The target was a four-helix bundle protein from Saprospirales. Its binding site comprised helical stretches from near both ends of the chain, together with an N-terminal loop.

Target sequence: MHLGIMEIFDPEKPYDLDKRIRAFVLEIFEFVEGLPNNSAGRNVRNQLVRCASSVGSNYRAARRGRSNKEYIAKLGICEEEGDESCYWLELCIDAKWNVEKKAEPLLKEANEITAIIVYLIKKAKGRL

The starting binder was an antibody Fv: VH: EVQLVESGAEVKKPGASVKVSCKASGYDFDVGTTHWVRQAPGQRLEWMGWIFQYKGLKKYSQKFQDRVTITRDTSASTAYMELSSLRSEDTAIYYCAREQVIIRKESIGGRISILDYWGQGTLVTVSS VL: QSALTQPASVSGSPGQSITISCTGTSSDLGDDDAVSWFQQHPGKAPKLMLYDDSKRPSGVSSRFSGSKSGNTASLTISGLQAEDEADYYCSSSKGGLYWVFGGGTKLTVL

Here is the predicted structure of the unmutated complex.
Amino acid sequence: MHLGIMEIFDPEKPYDLDKRIRAFVLEIFEFVEGLPNNSAGRNVRNQLVRCASSVGSNYRAARRGRSNKEYIAKLGICEEEGDESCYWLELCIDAKWNVEKKAEPLLKEANEITAIIVYLIKKAKGRL
Amino acid sequence: EVQLVESGAEVKKPGASVKVSCKASGYDFDVGTTHWVRQAPGQRLEWMGWIFQYKGLKKYSQKFQDRVTITRDTSASTAYMELSSLRSEDTAIYYCAREQVIIRKESIGGRISILDYWGQGTLVTVSS
Amino acid sequence: QSALTQPASVSGSPGQSITISCTGTSSDLGDDDAVSWFQQHPGKAPKLMLYDDSKRPSGVSSRFSGSKSGNTASLTISGLQAEDEADYYCSSSKGGLYWVFGGGTKLTVL
């Protein structure tokens, strides 16, 4: 058996988390196409795309940070945007737009990504 | 080495409750997800629910949602499953299992969840 | 709770190949639902043999292979050996939120 497939996620490997966040963002892009074409749906689409994308871009910035302080600051932004992604997904479910079958898995993923970010912040601060 | 070690076998009377523990080691329990699956003698595996340890987010099988409570103690790296109002048909082996995330190397936008490590199982016998 | 349908039993002789089917509805085993297969020997916890329809975890023999077409997944074991005698379960994950298992298939190696 060959171990050349790097499939098992490790939250402390930057490429693994980058790929996981990227997959989440692309799934959000697909998900928002199913939202209603009314004022609320368009607003949620715009906001969810913005905050999910921001998790990815700020995580990339964190990886390229030149100091521990800069790394922590960028991860803090990832945490905020991850939590906001959870909020918009919860609203999609609560709005009864009949999208919960797709929204609930994404909400679980958003929660997990955010938790991993918080874990990395704690580790970078020496609290782990 | 990833390990899940469950609590010992239990004998209960109808109407009582049982709480099975699952102590994890060898991975970052805090940002993980733990599942509970049972198997009555000679019968199929039945999924009962999961808990995402960091936030305590849970999902229960519809069959068990009125009687099962899944919890965790992150400081002890331990998940718990409590089943109330026991009946003789609840006699089964109760397994905990770790959810692992797989990030596909060949594609963007895909994550797979698997149950890769299982506890040894806890026999719960319900008899008058 | 939904269930996936598997044959109750299958048998084969050492050296032969056998296939175990796993069928669900489109809601339980659709195009987007990844299938896993578990082997369970008597008195033991299930062991993951295949995931994502056809992929093998490290340490699983290449004699085990899988596929999915429509709402049916298949596990194929080639070059049967006595140690392959066990119960086999398929499962699918509905968006990572709900898990559904098949009824299990007892493989006898004659």
């Amino acid at each position: 058996m060959h171990l050349g497939i790097m499939e098992i996620f490790d939250p402390e490997k930057p490429y693994d988390l980058d790929k996981r966040i990227r997959a989440f963002v692309l799934e959000i892009f697909e998900f928002v196409e199913g939202l209603p074409n009314n004022s609320a749906g368009r607003n949620v689409r715009n906001q969810l795309v913005r905050c999910a994308s921001s998790v990815g871009s700020n995580y990339r910035a964190a990886r390229r940070g030149r100091s521990n302080k800069e790394y922590i600051a960028k991860l803090g932004i990832c945490e905020e945007e991850g939590d906001e992604s959870c909020y918009w997904l919860e609203l999609c479910i609560d709005a009864k737009w009949n999208v919960e079958k797709k929204a609930e898995p994404l909400l679980k993923e958003a929660n997990e990504i955010t938790a991993i970010i918080v874990y990395l912040i704690k580790k970078a601060k020496g609290r782990l | 080495e990833v390990q899940l070690v469950e609590s010992g076998a239990e004998v209960k009377k109808p109407g009582a409750s049982v709480k099975v523990s699952c102590k994890a080691s060898g991975y970052d329990f805090d940002v993980g997800t733990t599942h509970w699956v049972r198997q009555a003698p000679g019968q199929r595996l039945e999924w009962m629910g999961w808990i995402f340890q960091y936030k305590g987010l849970k999902k229960y099988s519809q069959k068990f949602q009125d009687r099962v409570t899944i919890t965790r103690d992150t400081s002890a790296s331990t998940a718990y499953m409590e089943l109330s109002s026991l009946r003789s048909e609840d006699t089964a082996i109760y397994y905990c299992a770790r959810e692992q995330v797989i990030i596909r190397k060949e594609s963007i936008g895909g994550r797979i969840s698997i149950l890769d490590y299982w506890g040894q199982g806890t026999l719960v016998t319900v008899s008058s | 709770q939904s269930a996936l349908t598997q044959p109750a039993s299958v048998s084969g002789s050492p050296g032969q190949s056998i296939t175990i089917s796993c069928t669900g509805t489109s809601s339980d085993l659709g195009d987007d639902d990844a299938v896993s297969w578990f082997q369970q020997h008597p008195g033991k916890a299930p062991k993951l043999m295949l995931y994502d329809d056809s992929k093998r975890p490290s340490g699983v023999s290449s004699r085990f292979s899988g596929s999915k077409s429509g709402n049916t997944a298949s596990l194929t074991i080639s070059g049967l050996q006595a140690e392959d005698e066990a119960d086999y379960y398929c499962s699918s994950s509905k968006g990572g939120l709900y898990w559904v298992f098949g009824g299990g298939t007892k493989l006898t190696v004659l």

All structures and effects on binding were predicted computationally, and none was measured. Binder residues carry the prefix H: (heavy chain) or L: (light chain), and target residues have no prefix. Numbering is sequential along each chain and follows no antibody scheme. Each variant was made from, and compared with, the best design so far, termed the baseline.

Variant 1, L:Ser58 to Arg with L:Gly96 to Phe, was predicted to be neutral. In CDR-L3, the new ring lay against Pro105 and Lys108 while the backbone hydrogen bond to Lys108 persisted. The arginine in CDR-L2 only grazed Ile5, and H:Lys55 lost its packing against Asn111. The added bulk brought no net gain, so the starting design remained the baseline.

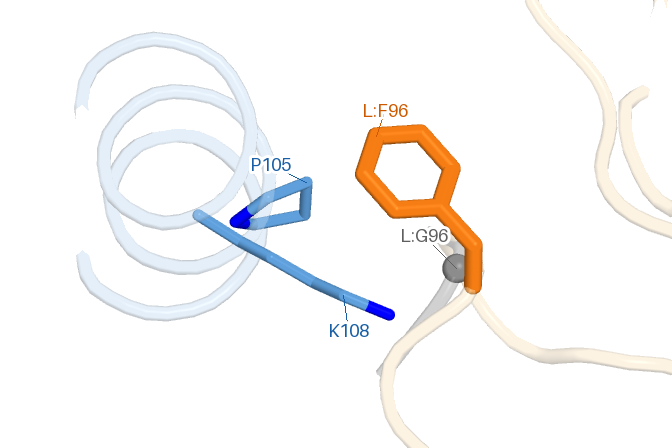
L:Gly96 to Phe is shown beside Pro105 and Lys108, with the old residue in gray, the new side chain in orange and target residues in blue. Throughout, dashed lines are the polar contacts of just the one model drawn; only those that persist from model to model count as bonds in the text.

Variant 2 combined H:Asp28 to Pro and H:Val31 to Ile in CDR-H1 and was predicted to be beneficial. Proline gave up the aspartate's hydrogen bond to Tyr119 but still packed against that residue and also reached Ile8 and Phe9. Isoleucine kept the valine's contacts with Ala115, Ile116 and Tyr119 and added Phe9. Fuller nonpolar coverage of this hydrophobic patch probably helped, although neither substitution was tested alone. Both were carried forward.

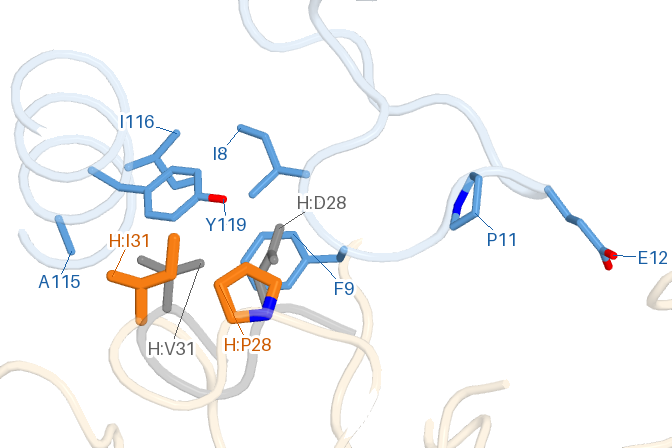
H:Val31 to Ile and H:Asp28 to Pro are shown with Ile8, Phe9, Ala115, Ile116 and Tyr119.

In variant 3, H:Asp116 to Thr and L:Leu97 to Ser were predicted to be neutral. Neither residue at H:116 made steady contact with the target. The leucine had rested against Glu104, Pro105 and Lys108, whereas the smaller serine kept only Pro105, suggesting that much of this packing was dispensable.

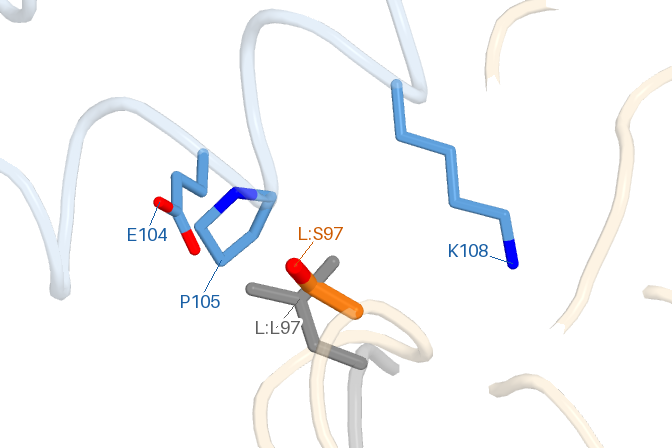
L:Leu97 to Ser is shown with Glu104, Pro105 and Lys108.

Variant 4 introduced H:Gly26 to Phe, H:Leu57 to Tyr, H:Glu106 to Ile and H:Ser107 to Ile, with a neutral predicted effect. The binder shifted, and none of the new side chains engaged the target steadily. Packing of H:Leu57 against Asn111 and the salt bridge from H:Glu106 to Arg22 both disappeared, so neither seemed essential.

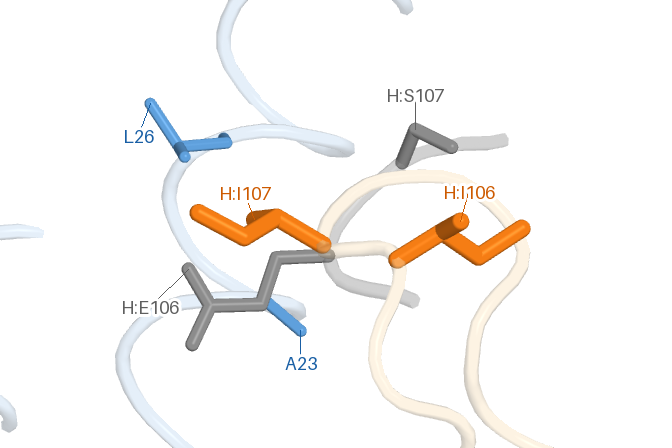
H:Glu106 to Ile and H:Ser107 to Ile are shown near Ala23 and Leu26, with the old binder superimposed on the new pose.

Variant 5, H:Pro28 to Phe with H:Ile103 to Asp, was predicted to be deleterious and was discarded. Phenylalanine retained Tyr119 but lost Ile8 and Phe9, and the pose changed. In CDR-H3, the isoleucine had packed against Lys19 and Arg20, while aspartate formed a salt bridge with Lys19 and lost Arg20. The long aliphatic stems of these basic residues may favor a nonpolar partner, although either substitution could have caused the decline.

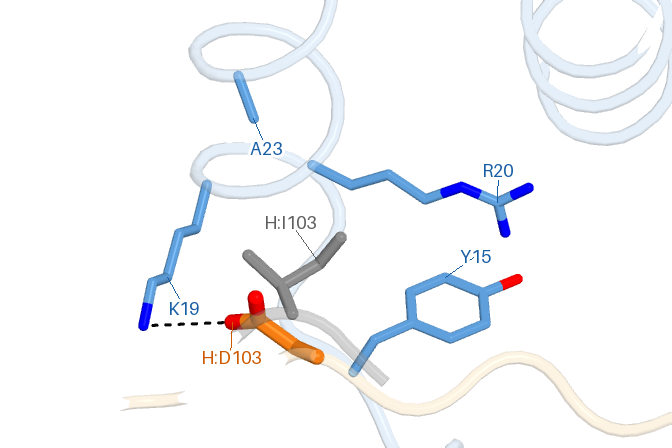
H:Ile103 to Asp is shown with Tyr15, Lys19, Arg20 and Ala23.

For variant 6, comprising H:Lys55 to Asn, H:Glu106 to Asp, H:Ile108 to Pro and L:Gly95 to Asp, the prediction was neutral. Asparagine preserved the lysine's hydrogen bond to Asn111 but not its salt bridge to Asp83. The shorter acid at H:106 lost Lys19 and Arg22, proline traded packing against Glu30 for a glancing contact with Leu26, and L:Asp95 settled against Pro105. The lost salt bridges apparently mattered little.

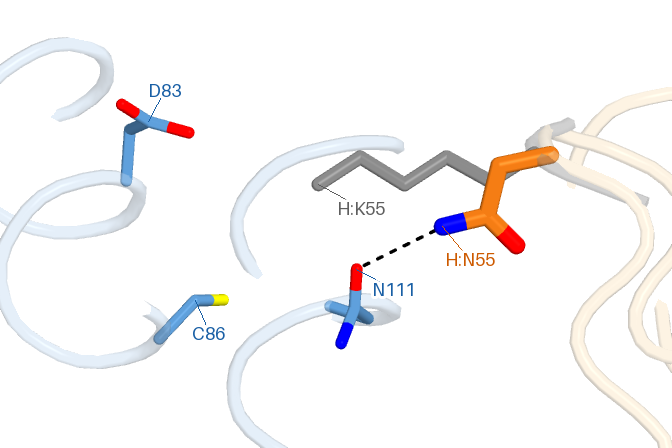
H:Lys55 to Asn is shown with Asp83, Cys86 and Asn111.

Variant 7 carried H:Tyr27 to Arg, H:Phe52 to Val, H:Tyr117 to Arg and L:Leu97 to Glu and was also predicted to be neutral. Contact between H:27 and Phe9 vanished, and valine made only marginal contacts where the phenylalanine had covered Asn111, Glu112 and Ala115. L:Glu97 sat near the like-charged Glu104. Gains elsewhere, including a salt bridge from H:Asp30 to Lys122, may have compensated.

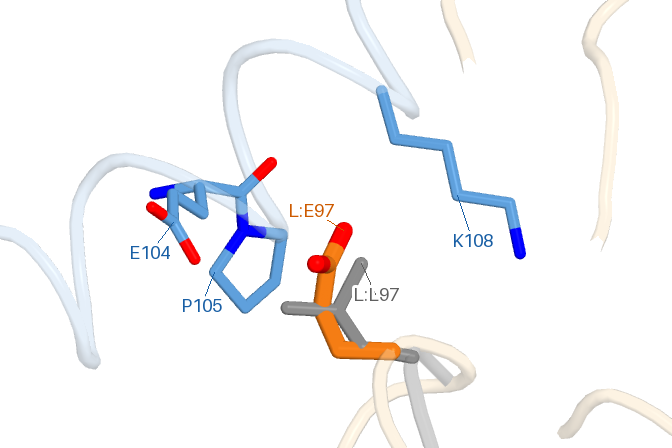
L:Leu97 to Glu is shown with Glu104, Pro105 and Lys108.

In variant 8, H:Tyr27 to Ala, H:Tyr54 to Leu, H:Gln100 to Leu and L:Gly95 to Asp were together predicted to be strongly deleterious. H:Ala27 lost Phe9, H:Leu54 kept Ala115 but lost Val118, and H:Leu100 met Ile5 in an altered pose, where glutamine had brushed Phe9 and Tyr15. Neutral variants had already included L:Asp95 and removed H:Tyr27. The smaller side chain at H:54 or the nonpolar one at H:100 was therefore a likelier cause, but neither was isolated.

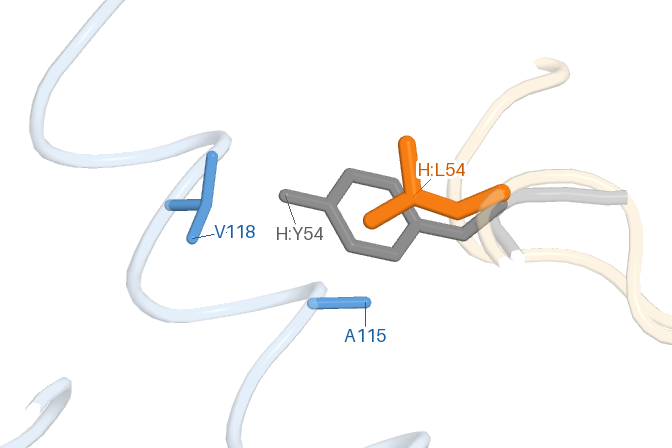
H:Tyr54 to Leu is shown with Ala115 and Val118.

Variant 9 combined H:Pro28 to Leu, H:Phe52 to Asn, H:Asp116 to Gly and L:Leu97 to Pro and was predicted to be neutral. The binder moved, with H:Leu28 retaining only Tyr119 and L:Pro97 losing Lys108. Asparagine replaced the aromatic packing at H:52 with a hydrogen bond to Asn111, suggesting that this partly polar surface accepted either kind of interaction.

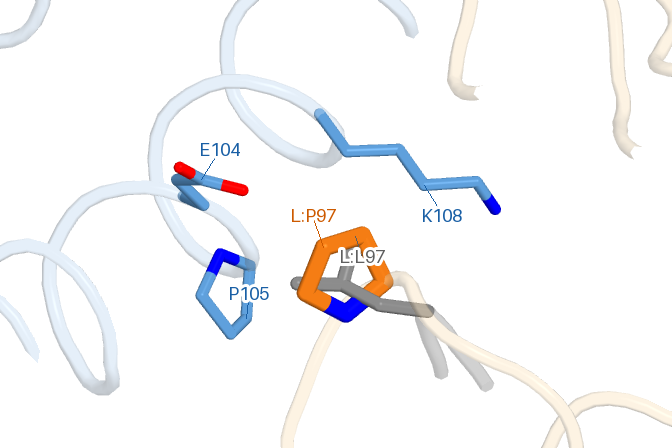
L:Leu97 to Pro is shown with Glu104, Pro105 and Lys108.

Variant 10, H:Gln100 to Arg with H:Ile103 to Met, had a neutral predicted effect. Arginine hydrogen-bonded to the backbone of Phe9, a residue the glutamine had only skimmed. Methionine kept Arg20, exchanged Lys19 for Phe9 and restored a backbone hydrogen bond with Glu7 seen in the starting design. Another nonpolar residue thus seemed acceptable at H:103, although the new bonds produced no evident gain.

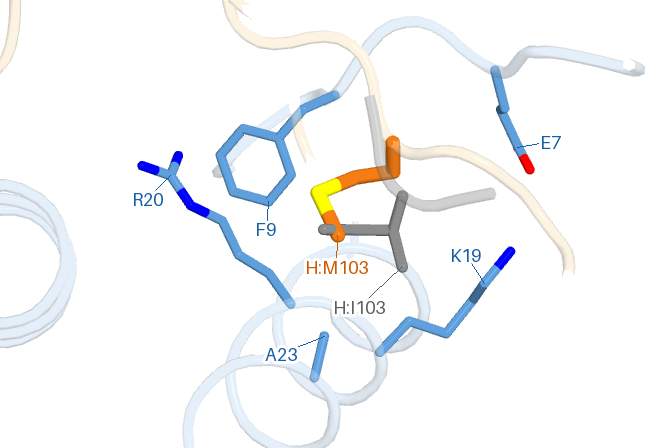
H:Ile103 to Met is shown with Glu7, Phe9, Lys19, Arg20 and Ala23.

Variant 11 introduced H:Glu99 to Phe, H:Val101 to Ala, L:Gly95 to Pro and L:Leu97 to Glu and was predicted to be deleterious. The salt bridge from H:Glu99 to Lys108 and the packing of H:Val101 against Arg20 gave way to faint contacts, and L:95 remained peripheral. L:Glu97 formed its own bridge to Lys108 but lay near the like-charged Glu112. Since that substitution had appeared in a neutral variant, the CDR-H3 losses offered the more plausible explanation.

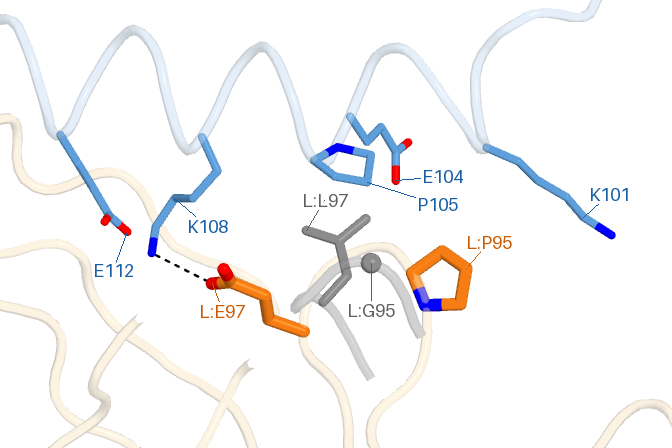
L:Leu97 to Glu and L:Gly95 to Pro are shown with Lys101, Glu104, Pro105, Lys108 and Glu112.

In variant 12, H:Pro28 to Asp, H:Ile31 to Thr, H:Phe52 to Leu and H:Glu106 to Asp were predicted to be neutral. The two CDR-H1 positions lost Ile8, Phe9 and Ile116, H:52 lost Ala115, and the bridge to Arg22 broke. In the shifted pose, H:Tyr54 gained Thr114 and H:Leu57 gained Leu107 and Lys108. The contacts did not fully explain why replacing both residues from variant 2 carried no clear cost.

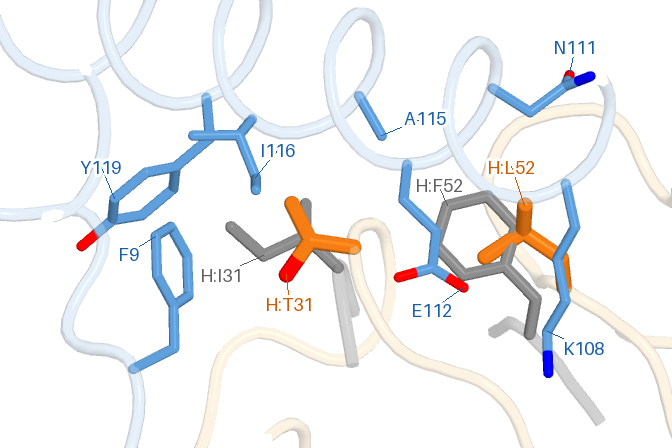
H:Ile31 to Thr and H:Phe52 to Leu are shown with Phe9, Asn111, Glu112, Ala115, Ile116 and Tyr119.

Variant 13 carried H:Lys55 to Asn, H:Ile103 to Leu, H:Arg104 to Lys and H:Ser113 to Arg and was predicted to be beneficial. The pose shifted, and leucine kept Lys19 and Arg20 while adding Phe9, Asp16 and the backbone hydrogen bond with Glu7. H:104 and H:113 had lacked steady contacts, but lysine now made a backbone hydrogen bond to Lys19, and arginine formed salt bridges with Glu109 and Glu112 despite lying near Arg20 and Lys108. H:Asn55 maintained the hydrogen bond to Asn111. Broader CDR-H3 packing and pairing with the acidic patch probably contributed, though their shares could not be separated. All four substitutions entered the baseline.

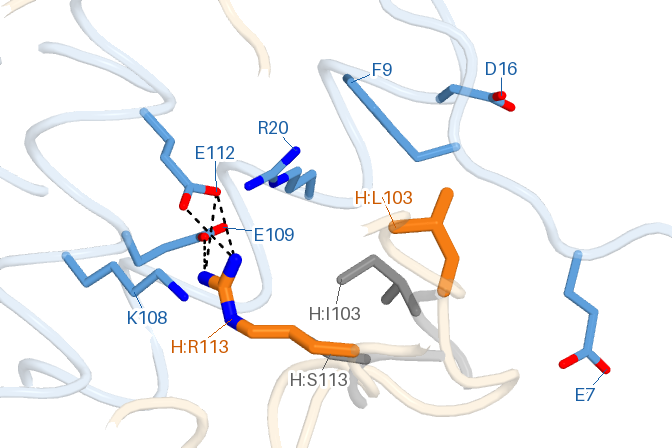
H:Ile103 to Leu and H:Ser113 to Arg are shown with Glu7, Phe9, Asp16, Arg20, Lys108, Glu109 and Glu112.

Variant 14, H:Tyr54 to Trp with L:Leu97 to Tyr, was predicted to be neutral and was not retained. The larger side chains met the same partners as before: Ala115 and Val118 for H:54, and Glu104, Pro105 and Lys108 for L:97. Glu104 lost its salt bridge with H:Lys59 but gained a hydrogen bond from L:Tyr98, possibly an even exchange.

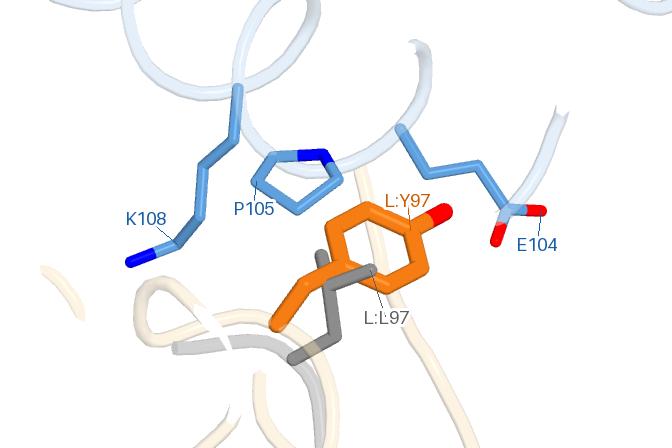
L:Leu97 to Tyr is shown with Glu104, Pro105 and Lys108.

The best design overall was variant 13, which differed from the start by H:Pro28, H:Ile31, H:Asn55, H:Leu103, H:Lys104 and H:Arg113. Its interface was modelled with confidence, and it was predicted to bind better than the starting Fv.

Final sequence: VH: EVQLVESGAEVKKPGASVKVSCKASGYPFDIGTTHWVRQAPGQRLEWMGWIFQYNGLKKYSQKFQDRVTITRDTSASTAYMELSSLRSEDTAIYYCAREQVILKKESIGGRIRILDYWGQGTLVTVSS VL: QSALTQPASVSGSPGQSITISCTGTSSDLGDDDAVSWFQQHPGKAPKLMLYDDSKRPSGVSSRFSGSKSGNTASLTISGLQAEDEADYYCSSSKGGLYWVFGGGTKLTVL

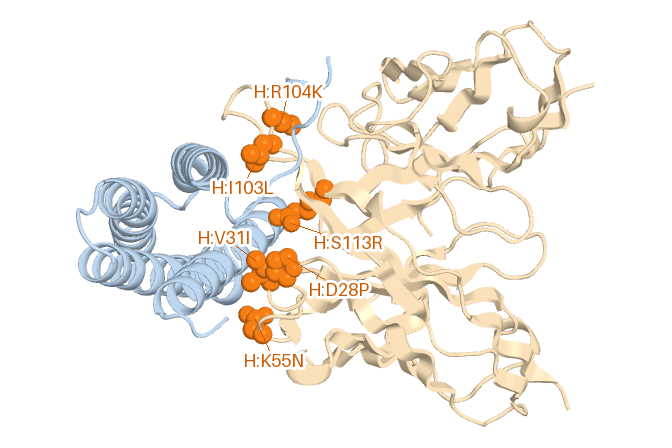
The whole final complex is shown with the target in pale blue, the binder in pale orange and side chains that differ from the start as orange spheres.

The predictions favored an interface carried mainly by the heavy chain. Nonpolar residues at H:28 and H:31 and an aromatic at H:54 covered the patch formed by Ala115, Ile116, Val118 and Tyr119, although the CDR-H1 preference was not strict. CDR-H3 did best with nonpolar side chains at H:101 and H:103 against Phe9 and Arg20, supported by backbone hydrogen bonds to the target's loop. Complementary charges completed the site, with an acid at H:99 for Lys108 and an arginine at H:113 for Glu109 and Glu112. H:52, H:106 and L:97 tolerated varied chemistry, and extra aromatic bulk in CDR-L3 offered no predicted advantage. On the evidence of combined substitutions only, the predictions argued against an acid at H:103 paired with a ring at H:28, against leucines at H:54 and H:100, and against removing the H:99 charge while shortening H:101.